Side-chain replacements in a nanobody against endoribonuclease HigB

The target, endoribonuclease HigB: MIRSFKHKGLAKFFKSGSTAGIQAAHAKKLRLILGRLNVALDAKDMDLPGLRLHELSGNRVDIWSVTVSGNWRVTFRFEDGDAEIVNYEDYH

The starting nanobody, numbered sequentially along its chain: QLQLVESGGGLVQAGGSMRLSCAASGSVNILWGGWHRQAPGKQRELVAAIFDGGLSYDDSVKGRFTISRDNTKNTVYLQMNSLKVEDTAVYYCARLTYTGPTKTYWGQGTQVTVSS

A model of the two together, with the target as the first chain:
Amino acid sequence: MIRSFKHKGLAKFFKSGSTAGIQAAHAKKLRLILGRLNVALDAKDMDLPGLRLHELSGNRVDIWSVTVSGNWRVTFRFEDGDAEIVNYEDYH
Amino acid sequence: QLQLVESGGGLVQAGGSMRLSCAASGSVNILWGGWHRQAPGKQRELVAAIFDGGLSYDDSVKGRFTISRDNTKNTVYLQMNSLKVEDTAVYYCARLTYTGPTKTYWGQGTQVTVSS
């Protein structure tokens, strides 16, 4: 399950479907990502076509990234079968 | 509110084939449909998924299992060929819809038993 979010707008979208805090054009992809993430047991469950799952390096070890669109990413960590610190960011 | 009816399970010999079906009640569009399985004493694992962006299979079932959907029947299928004893598990259908809170709906599970 998703246990925590870093991004408030994404958390609101997850809980209610409100797009006020996210880009509306990303809503379908974010729902796919969040819906899969909420039932995933570890990061490898996010290895789906088009998501380009990979682990971040450096001081972000154990943080995983999937592609939303363009430079936008959803990032997360797994602990004890739950996803934590789920974030939604524009990567440059 | 959304109910999923799973069917098609049962007993089969190793090397055999079986098709699972998962019909959704009501008129809903499928954003994501999938099958998970859980063997006794093991964690639930994703077996196969179908969504607008493609298909996904667990490595242990690639080339043997095929997921498909029929939108006119609001049904997702799992064709399982070349079954192995290791495929023995309870198989759960899962669905994600296009609107509202991000909520996964689960079927009640169907037993698949592969005998040697």

All structures and binding effects here were predicted by evaluating computer-modelled interfaces, and none was measured.

1. S56G and P101K, applied to the starting nanobody, yielded a far looser predicted binder. Ser56 in CDR2 had only grazed the target, whereas Pro101 in CDR3 had rested against HigB Lys15 and Ser16 and hydrogen-bonded through its backbone to HigB Arg31. The variant could not be placed reliably. Trading a rigid ring for a flexible, positive side chain near basic residues was plausibly the greater cost. The start remained the running best.

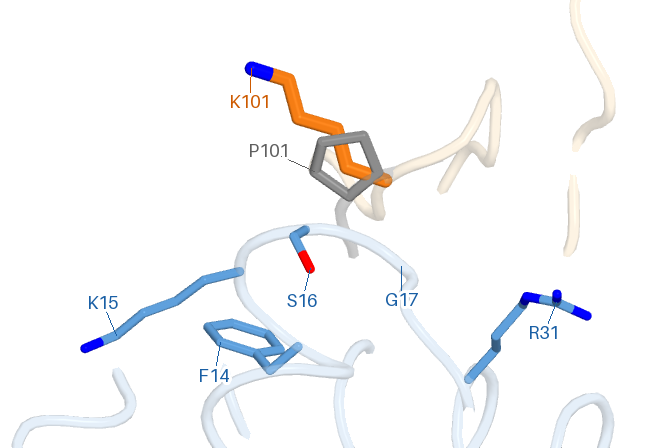
P101K near HigB Lys15, Ser16 and Arg31, with the old side chain gray, the new one orange and target residues blue. Dashes in these pictures mark polar contacts in a single prediction; the text goes by what most predictions agree on, which may be fewer bonds.

2. The prediction for V28S with F51Y was that binding went up. Binder position 28, in CDR1, made no lasting contact in either form. In CDR2, Tyr51 kept the phenylalanine's packing against HigB Leu32 and added a hydrogen bond to the backbone of HigB Pro49, while binder Leu31 lost its contact with HigB Lys28. The new bond may have helped, but neither replacement was tested alone. Both were carried forward in the new running best.

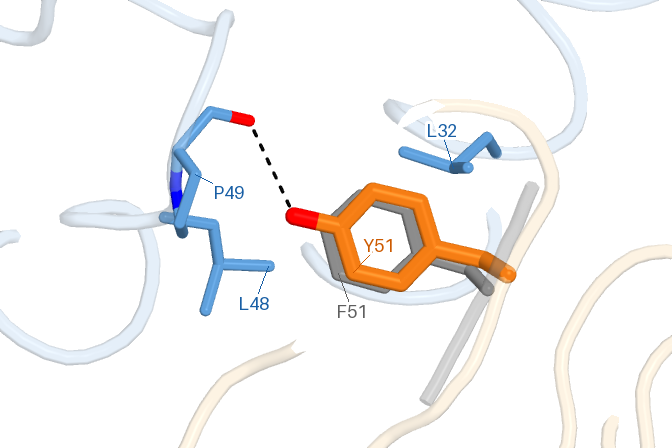
F51Y beside HigB Leu32, Leu48 and Pro49.

3. For the W32A and P101L variant, the predicted affinity declined steeply. Trp32 in CDR1 had lain against HigB Leu32, and binder Pro101 against HigB Lys15 and Ser16. No dependable bound structure emerged. Alanine lacks tryptophan's broad nonpolar face, and leucine cannot restrain a backbone as proline does, so either loss could have been responsible. Neither replacement was kept.

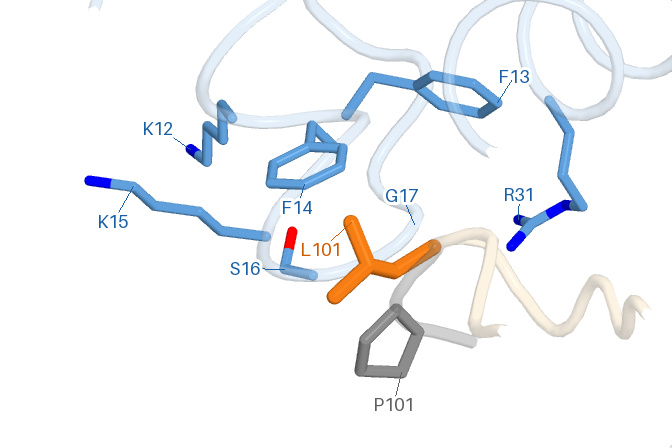
P101L, overlaid on the earlier design's pose, near HigB Lys15, Ser16 and Arg31.

4. T102Y and T104Y, both in CDR3, produced a much weaker binder in the prediction. Thr102 had formed a backbone-to-backbone hydrogen bond with HigB Phe14 and nestled against that residue and HigB Leu34. Binder Thr104 had touched HigB Val39. The variant's position on the target was uncertain, perhaps because the bulky rings did not fit where small threonines had met the target's helices. The running best stood.

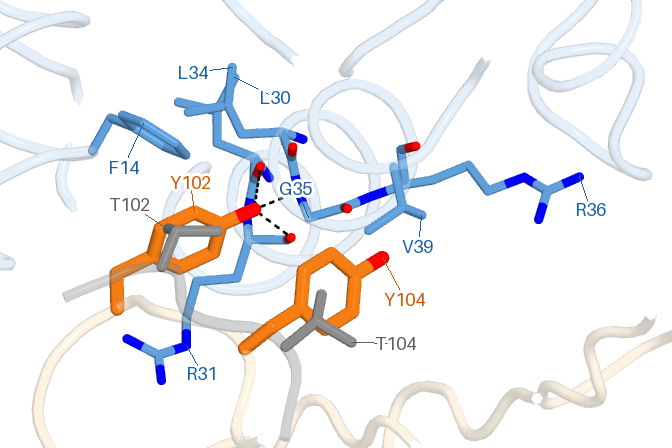
T102Y and T104Y with HigB Phe14, Leu34 and Val39.

5. For L31D with G100D, computed binding was sharply down. Leu31 in CDR1 had packed against HigB Arg31, and the backbone of Gly100 in CDR3 had hydrogen-bonded to the same arginine. Aspartate might seem a natural partner for it, yet no convincing complex resulted. Opposite charge apparently could not make up for lost nonpolar packing, lost glycine flexibility or both. The pair was dropped.

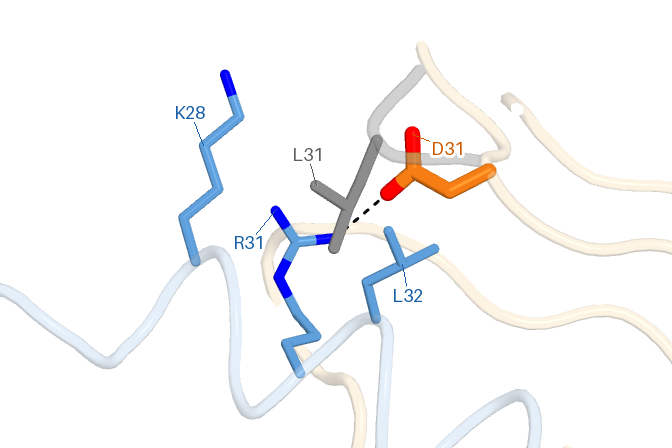
L31D beside HigB Lys28, Arg31 and Leu32.

6. With L31D and Y51F, the modelled affinity fell far below that of the running best, which stayed in place. The replacements removed the leucine that had leaned on HigB Arg31 and the hydroxyl that had reached HigB Pro49, and the binding geometry became unclear. Because the starting nanobody had accommodated Phe51, suspicion fell mainly on binder Asp31, shared with design 5.

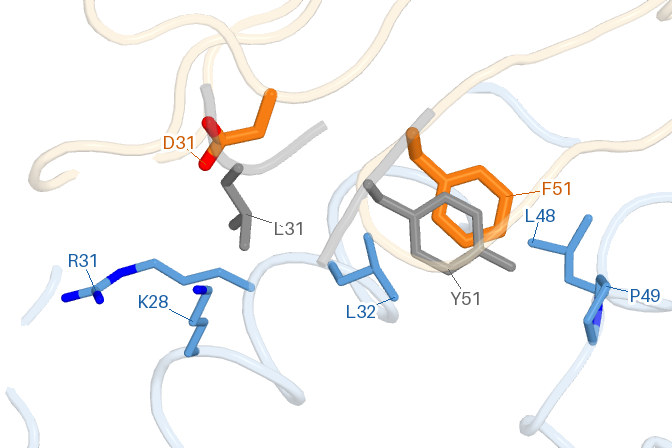
Y51F and L31D among HigB Lys28, Arg31, Leu32 and Pro49.

7. G33M and T99Q, applied to the running best, yielded a tighter predicted binder. Position 33 in CDR1 had no persistent target contact before or after, and position 99 in CDR3 only brushed HigB Arg31 in both forms. Elsewhere, binder Leu31 regained its packing against HigB Lys28 as binder Tyr98 lost its own. The contacts did not clearly explain the gain, though an indirect effect on loop shape was possible. This design became the running best.

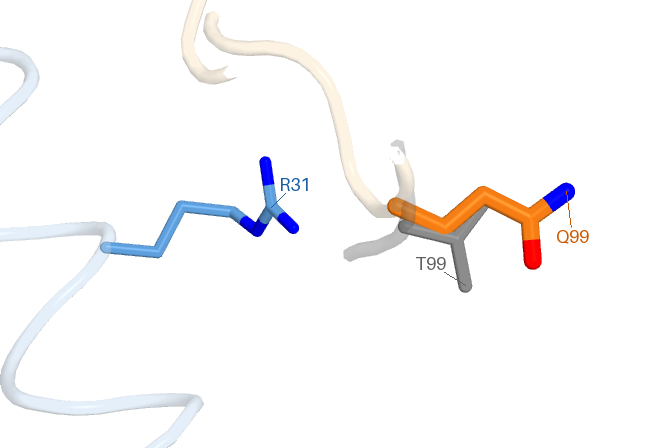
T99Q next to HigB Arg31.

8. The call for P101N with T104M was that predicted binding dropped heavily. In CDR3, the proline had met HigB Lys15, Ser16 and Arg31, and the threonine had met HigB Val39. The new contacts could not be assigned with confidence. Both incoming residues are more flexible than those they replaced, which may have unsettled the loop. Neither was carried forward.

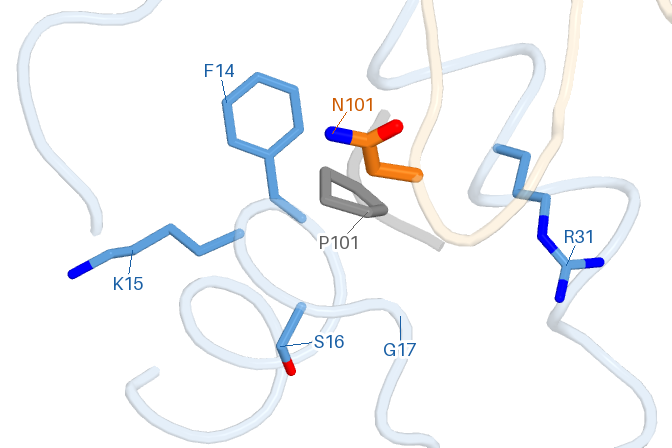
P101N with HigB Phe14 through Gly17 and Arg31.

9. For the P101D and T104M variant, the expected affinity declined greatly, and the running best was unchanged. It differed from design 8 only in having aspartate instead of asparagine, and it too lacked a trustworthy pose. A negative charge at the position facing HigB Lys15 and Arg31 thus offered no rescue. Proline's shape may have mattered more than charge, although binder Met104 clouded both results.

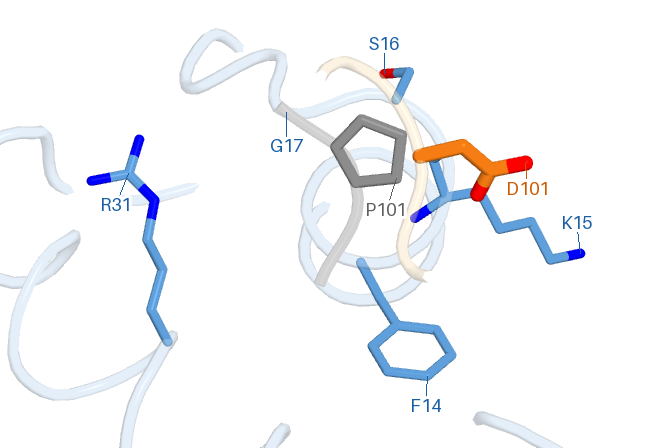
P101D with HigB Phe14 through Gly17 and Arg31.

10. Q99S and P101F gave a binder predicted to hold far more loosely. Binder Gln99 had only skimmed HigB Arg31, so losing the proline against HigB Lys15 and Ser16 seemed the likelier cause. The complex was poorly defined. Phenylalanine offers a nonpolar ring, but unlike proline's, that ring does not close onto the backbone and fix its turn. Both replacements were discarded.

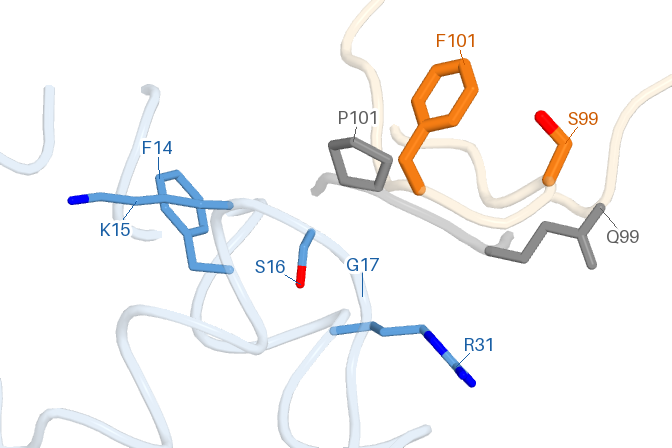
P101F and Q99S near HigB Lys15, Ser16 and Arg31.

11. For Y51V with L55I, both in CDR2, modelled binding was down by a wide margin. Val51 touched HigB Pro49 but lost the tyrosine's hydrogen bond to it and the packing against HigB Leu32. Binder position 55 stayed at the fringe of Pro49. Further away, binder Pro101 lost its contact with HigB Ser16 and its hydrogen bond to HigB Arg31, suggesting that an aromatic ring at 51 helped seat the whole nanobody. The running best was retained.

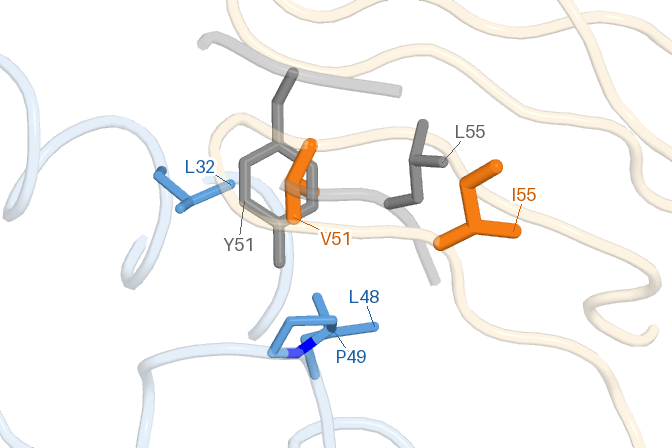
Y51V and L55I beside HigB Leu32, Leu48 and Pro49.

12. With P101L and T102K, the computed affinity fell steeply. These CDR3 neighbours had together held HigB Phe14 through Ser16, and without them no credible arrangement was found. Besides removing the proline, the design put a long, charged lysine where threonine had met the nonpolar HigB Phe14 and Leu34, probably a poor match in both size and chemistry. It was set aside.

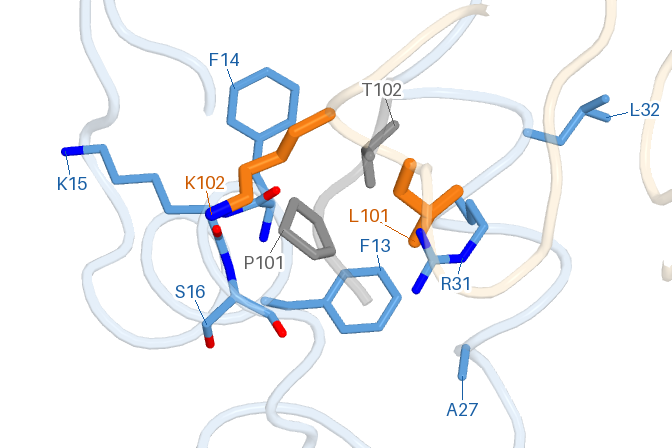
T102K and P101L, overlaid on the earlier design's pose, near HigB Phe13 through Ser16 and Arg31.

13. Y51V and G100R yielded a much looser binder by prediction, and neither was kept. The variant had no well-defined docking position. Valine again removed the ring that had covered HigB Leu32. Arginine brought bulk and like charge to the site where glycine's backbone had bonded to HigB Arg31. That may have added to the damage, but Y51V had already appeared in a much weaker design without it.

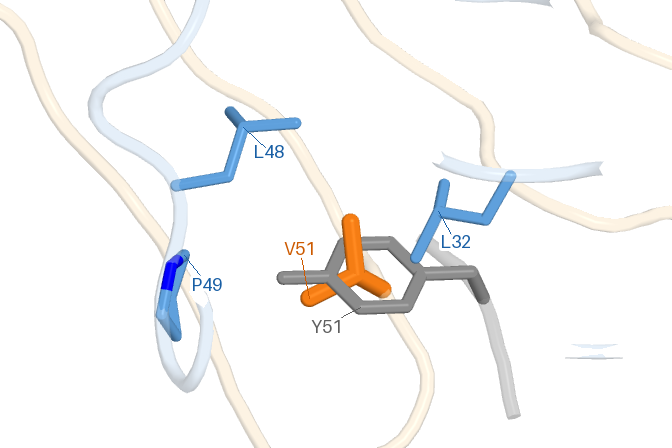
Y51V with HigB Leu32, Leu48 and Pro49.

14. The prediction for T97Q with Y98K, in CDR3, was that binding went down markedly. In the running best, Thr97 had hydrogen-bonded to HigB Arg31, which Gln97 scarcely reached. Binder Lys98 preserved the tyrosine's backbone hydrogen bond to that arginine but placed a positive charge nearby. The lost bond, charge repulsion or the missing aromatic ring could each have contributed. The design was not adopted.

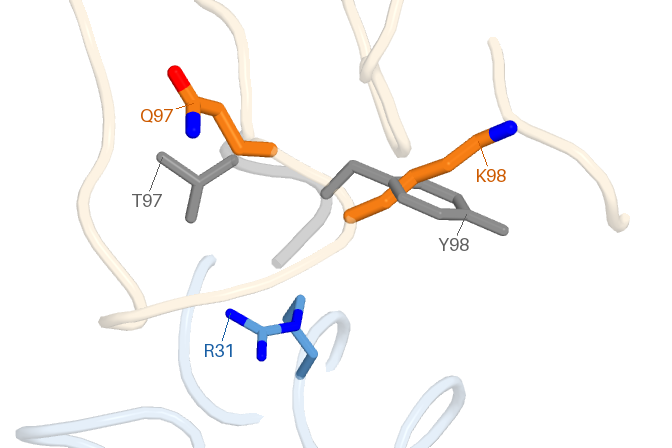
Y98K and T97Q around HigB Arg31.

15. For the S56L and T97K variant, the predicted affinity declined severely. Binder Ser56 had made only glancing contact with HigB Leu48 and Pro49, and a larger leucine may have crowded that edge. Lysine at binder position 97 replaced a hydrogen-bond partner of HigB Arg31 with a group likely to repel it. The modelled complex was too uncertain to distinguish these explanations, and the running best stood.

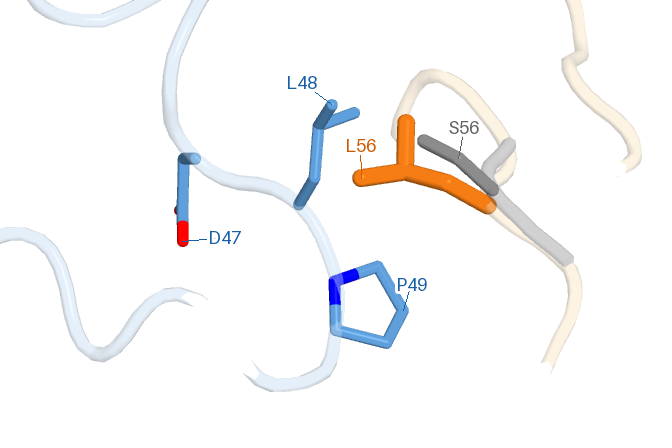
S56L, overlaid on the earlier design's pose, beside HigB Asp47, Leu48 and Pro49.

16. L96Y and T102L made for a far weaker computed binder. Leu96 in CDR3 had sat against HigB Arg31 and Gly35, where the absence of a glycine side chain allows a close approach to the helix. Binder Thr102 had fitted against HigB Phe14 and Leu34. Both replacements added bulk and no reliable placement followed, so crowding was a reasonable inference. Neither was retained.

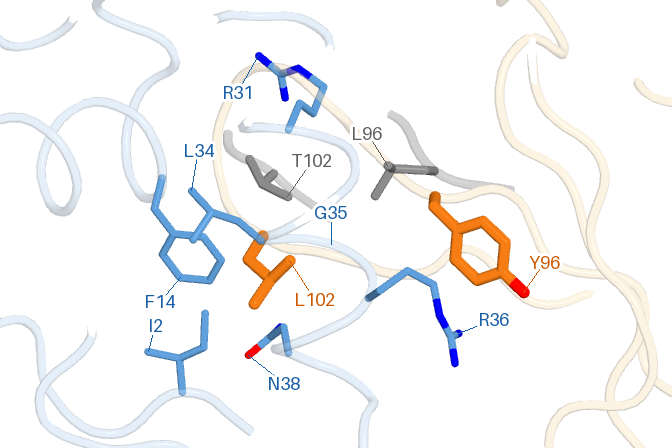
T102L and L96Y, overlaid on the earlier design's pose, with HigB Phe14, Arg31, Leu34 and Gly35.

17. For Y51F with T102V, predicted binding was up. Binder Phe51 gave up the hydrogen bond to HigB Pro49 but packed against both that proline and HigB Leu32. Binder Val102 kept the backbone bond to HigB Phe14 and the contacts with Phe14 and Leu34, and it also reached HigB Phe13 and Arg31. Valine is shaped like threonine, with a methyl in place of the hydroxyl, so it probably suited this largely nonpolar site, though its effect was not isolated. Both replacements entered the new running best.

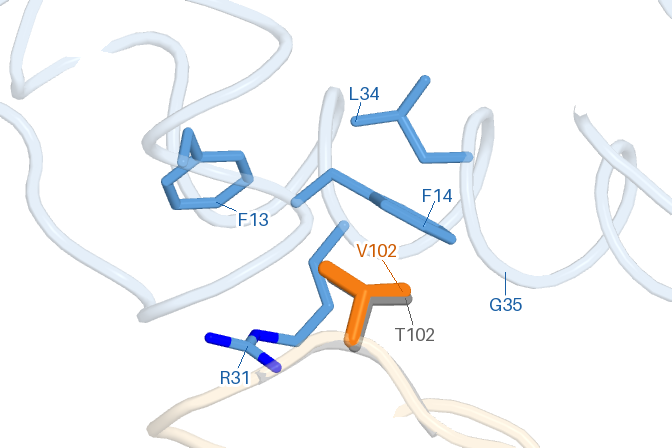
T102V among HigB Phe13, Phe14, Arg31, Leu34 and Gly35.

18. With L31Q and T97Y, the expected affinity dropped a long way. Binder Leu31 had lain along HigB Lys28 and Arg31, whose side chains have nonpolar stems, and binder Thr97 had hydrogen-bonded to that arginine. The variant could not be positioned with any certainty. Glutamine may have been too polar for the first role, or tyrosine too large for the second. The running best was unchanged.

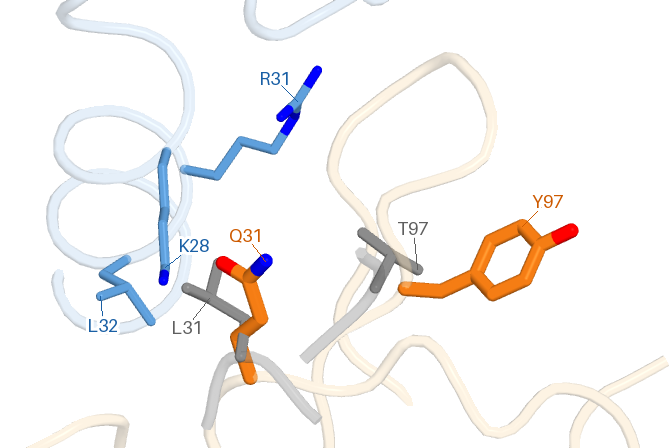
L31Q and T97Y near HigB Lys28, Arg31 and Leu32.

Design 17 ranked best overall: QLQLVESGGGLVQAGGSMRLSCAASGSSNILWMGWHRQAPGKQRELVAAIFDGGLSYDDSVKGRFTISRDNTKNTVYLQMNSLKVEDTAVYYCARLTYQGPVKTYWGQGTQVTVSS

It was predicted to bind far better than the start, with a confidently modelled interface. It carried V28S, G33M, T99Q and T102V, position 51 having returned to phenylalanine.

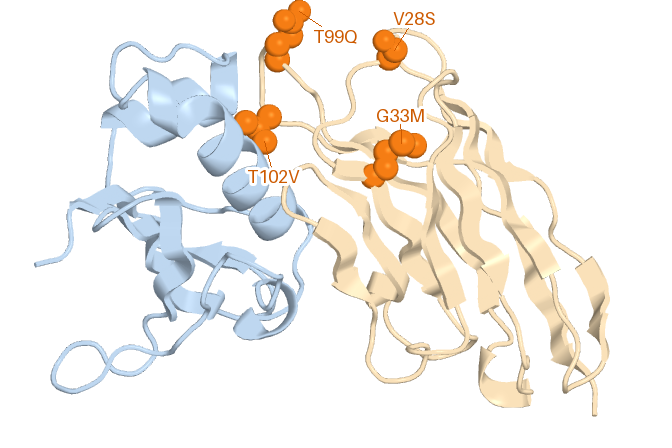
The whole final complex, with HigB pale blue, the nanobody pale orange and the side chains that differ from the start as orange spheres.

The predictions favored a binder whose CDR3 closely surrounded HigB Arg31, hydrogen-bonding to it through Thr97 and the backbones of Tyr98, Gly100 and Pro101. They favored proline at 101 against HigB Lys15 and Ser16, a small branched residue such as valine at 102 against HigB Phe14 and Leu34, and leucine at 96 over HigB Gly35. Outside CDR3, they favored nonpolar leucine at 31 along HigB Lys28 and Arg31, and an aromatic ring at 51 against HigB Leu32, with or without a hydroxyl. The best design also retained a salt bridge from Asp52 to HigB Lys28, Trp32 and His36 at HigB Arg36, Thr104 and Trp106 at HigB Val39, and Gln43 at HigB Leu41.

The predictions disfavored designs that replaced Gly100 or Pro101, enlarged binder positions 96, 97, 102 or 104, made position 31 polar, or removed the ring at 32, 51 or 98. Designs adding either charge near HigB Arg31 also fared poorly. Because every design changed two residues at once, these preferences remained inferences, firmest where the same pattern recurred with different partners, as it did at Pro101.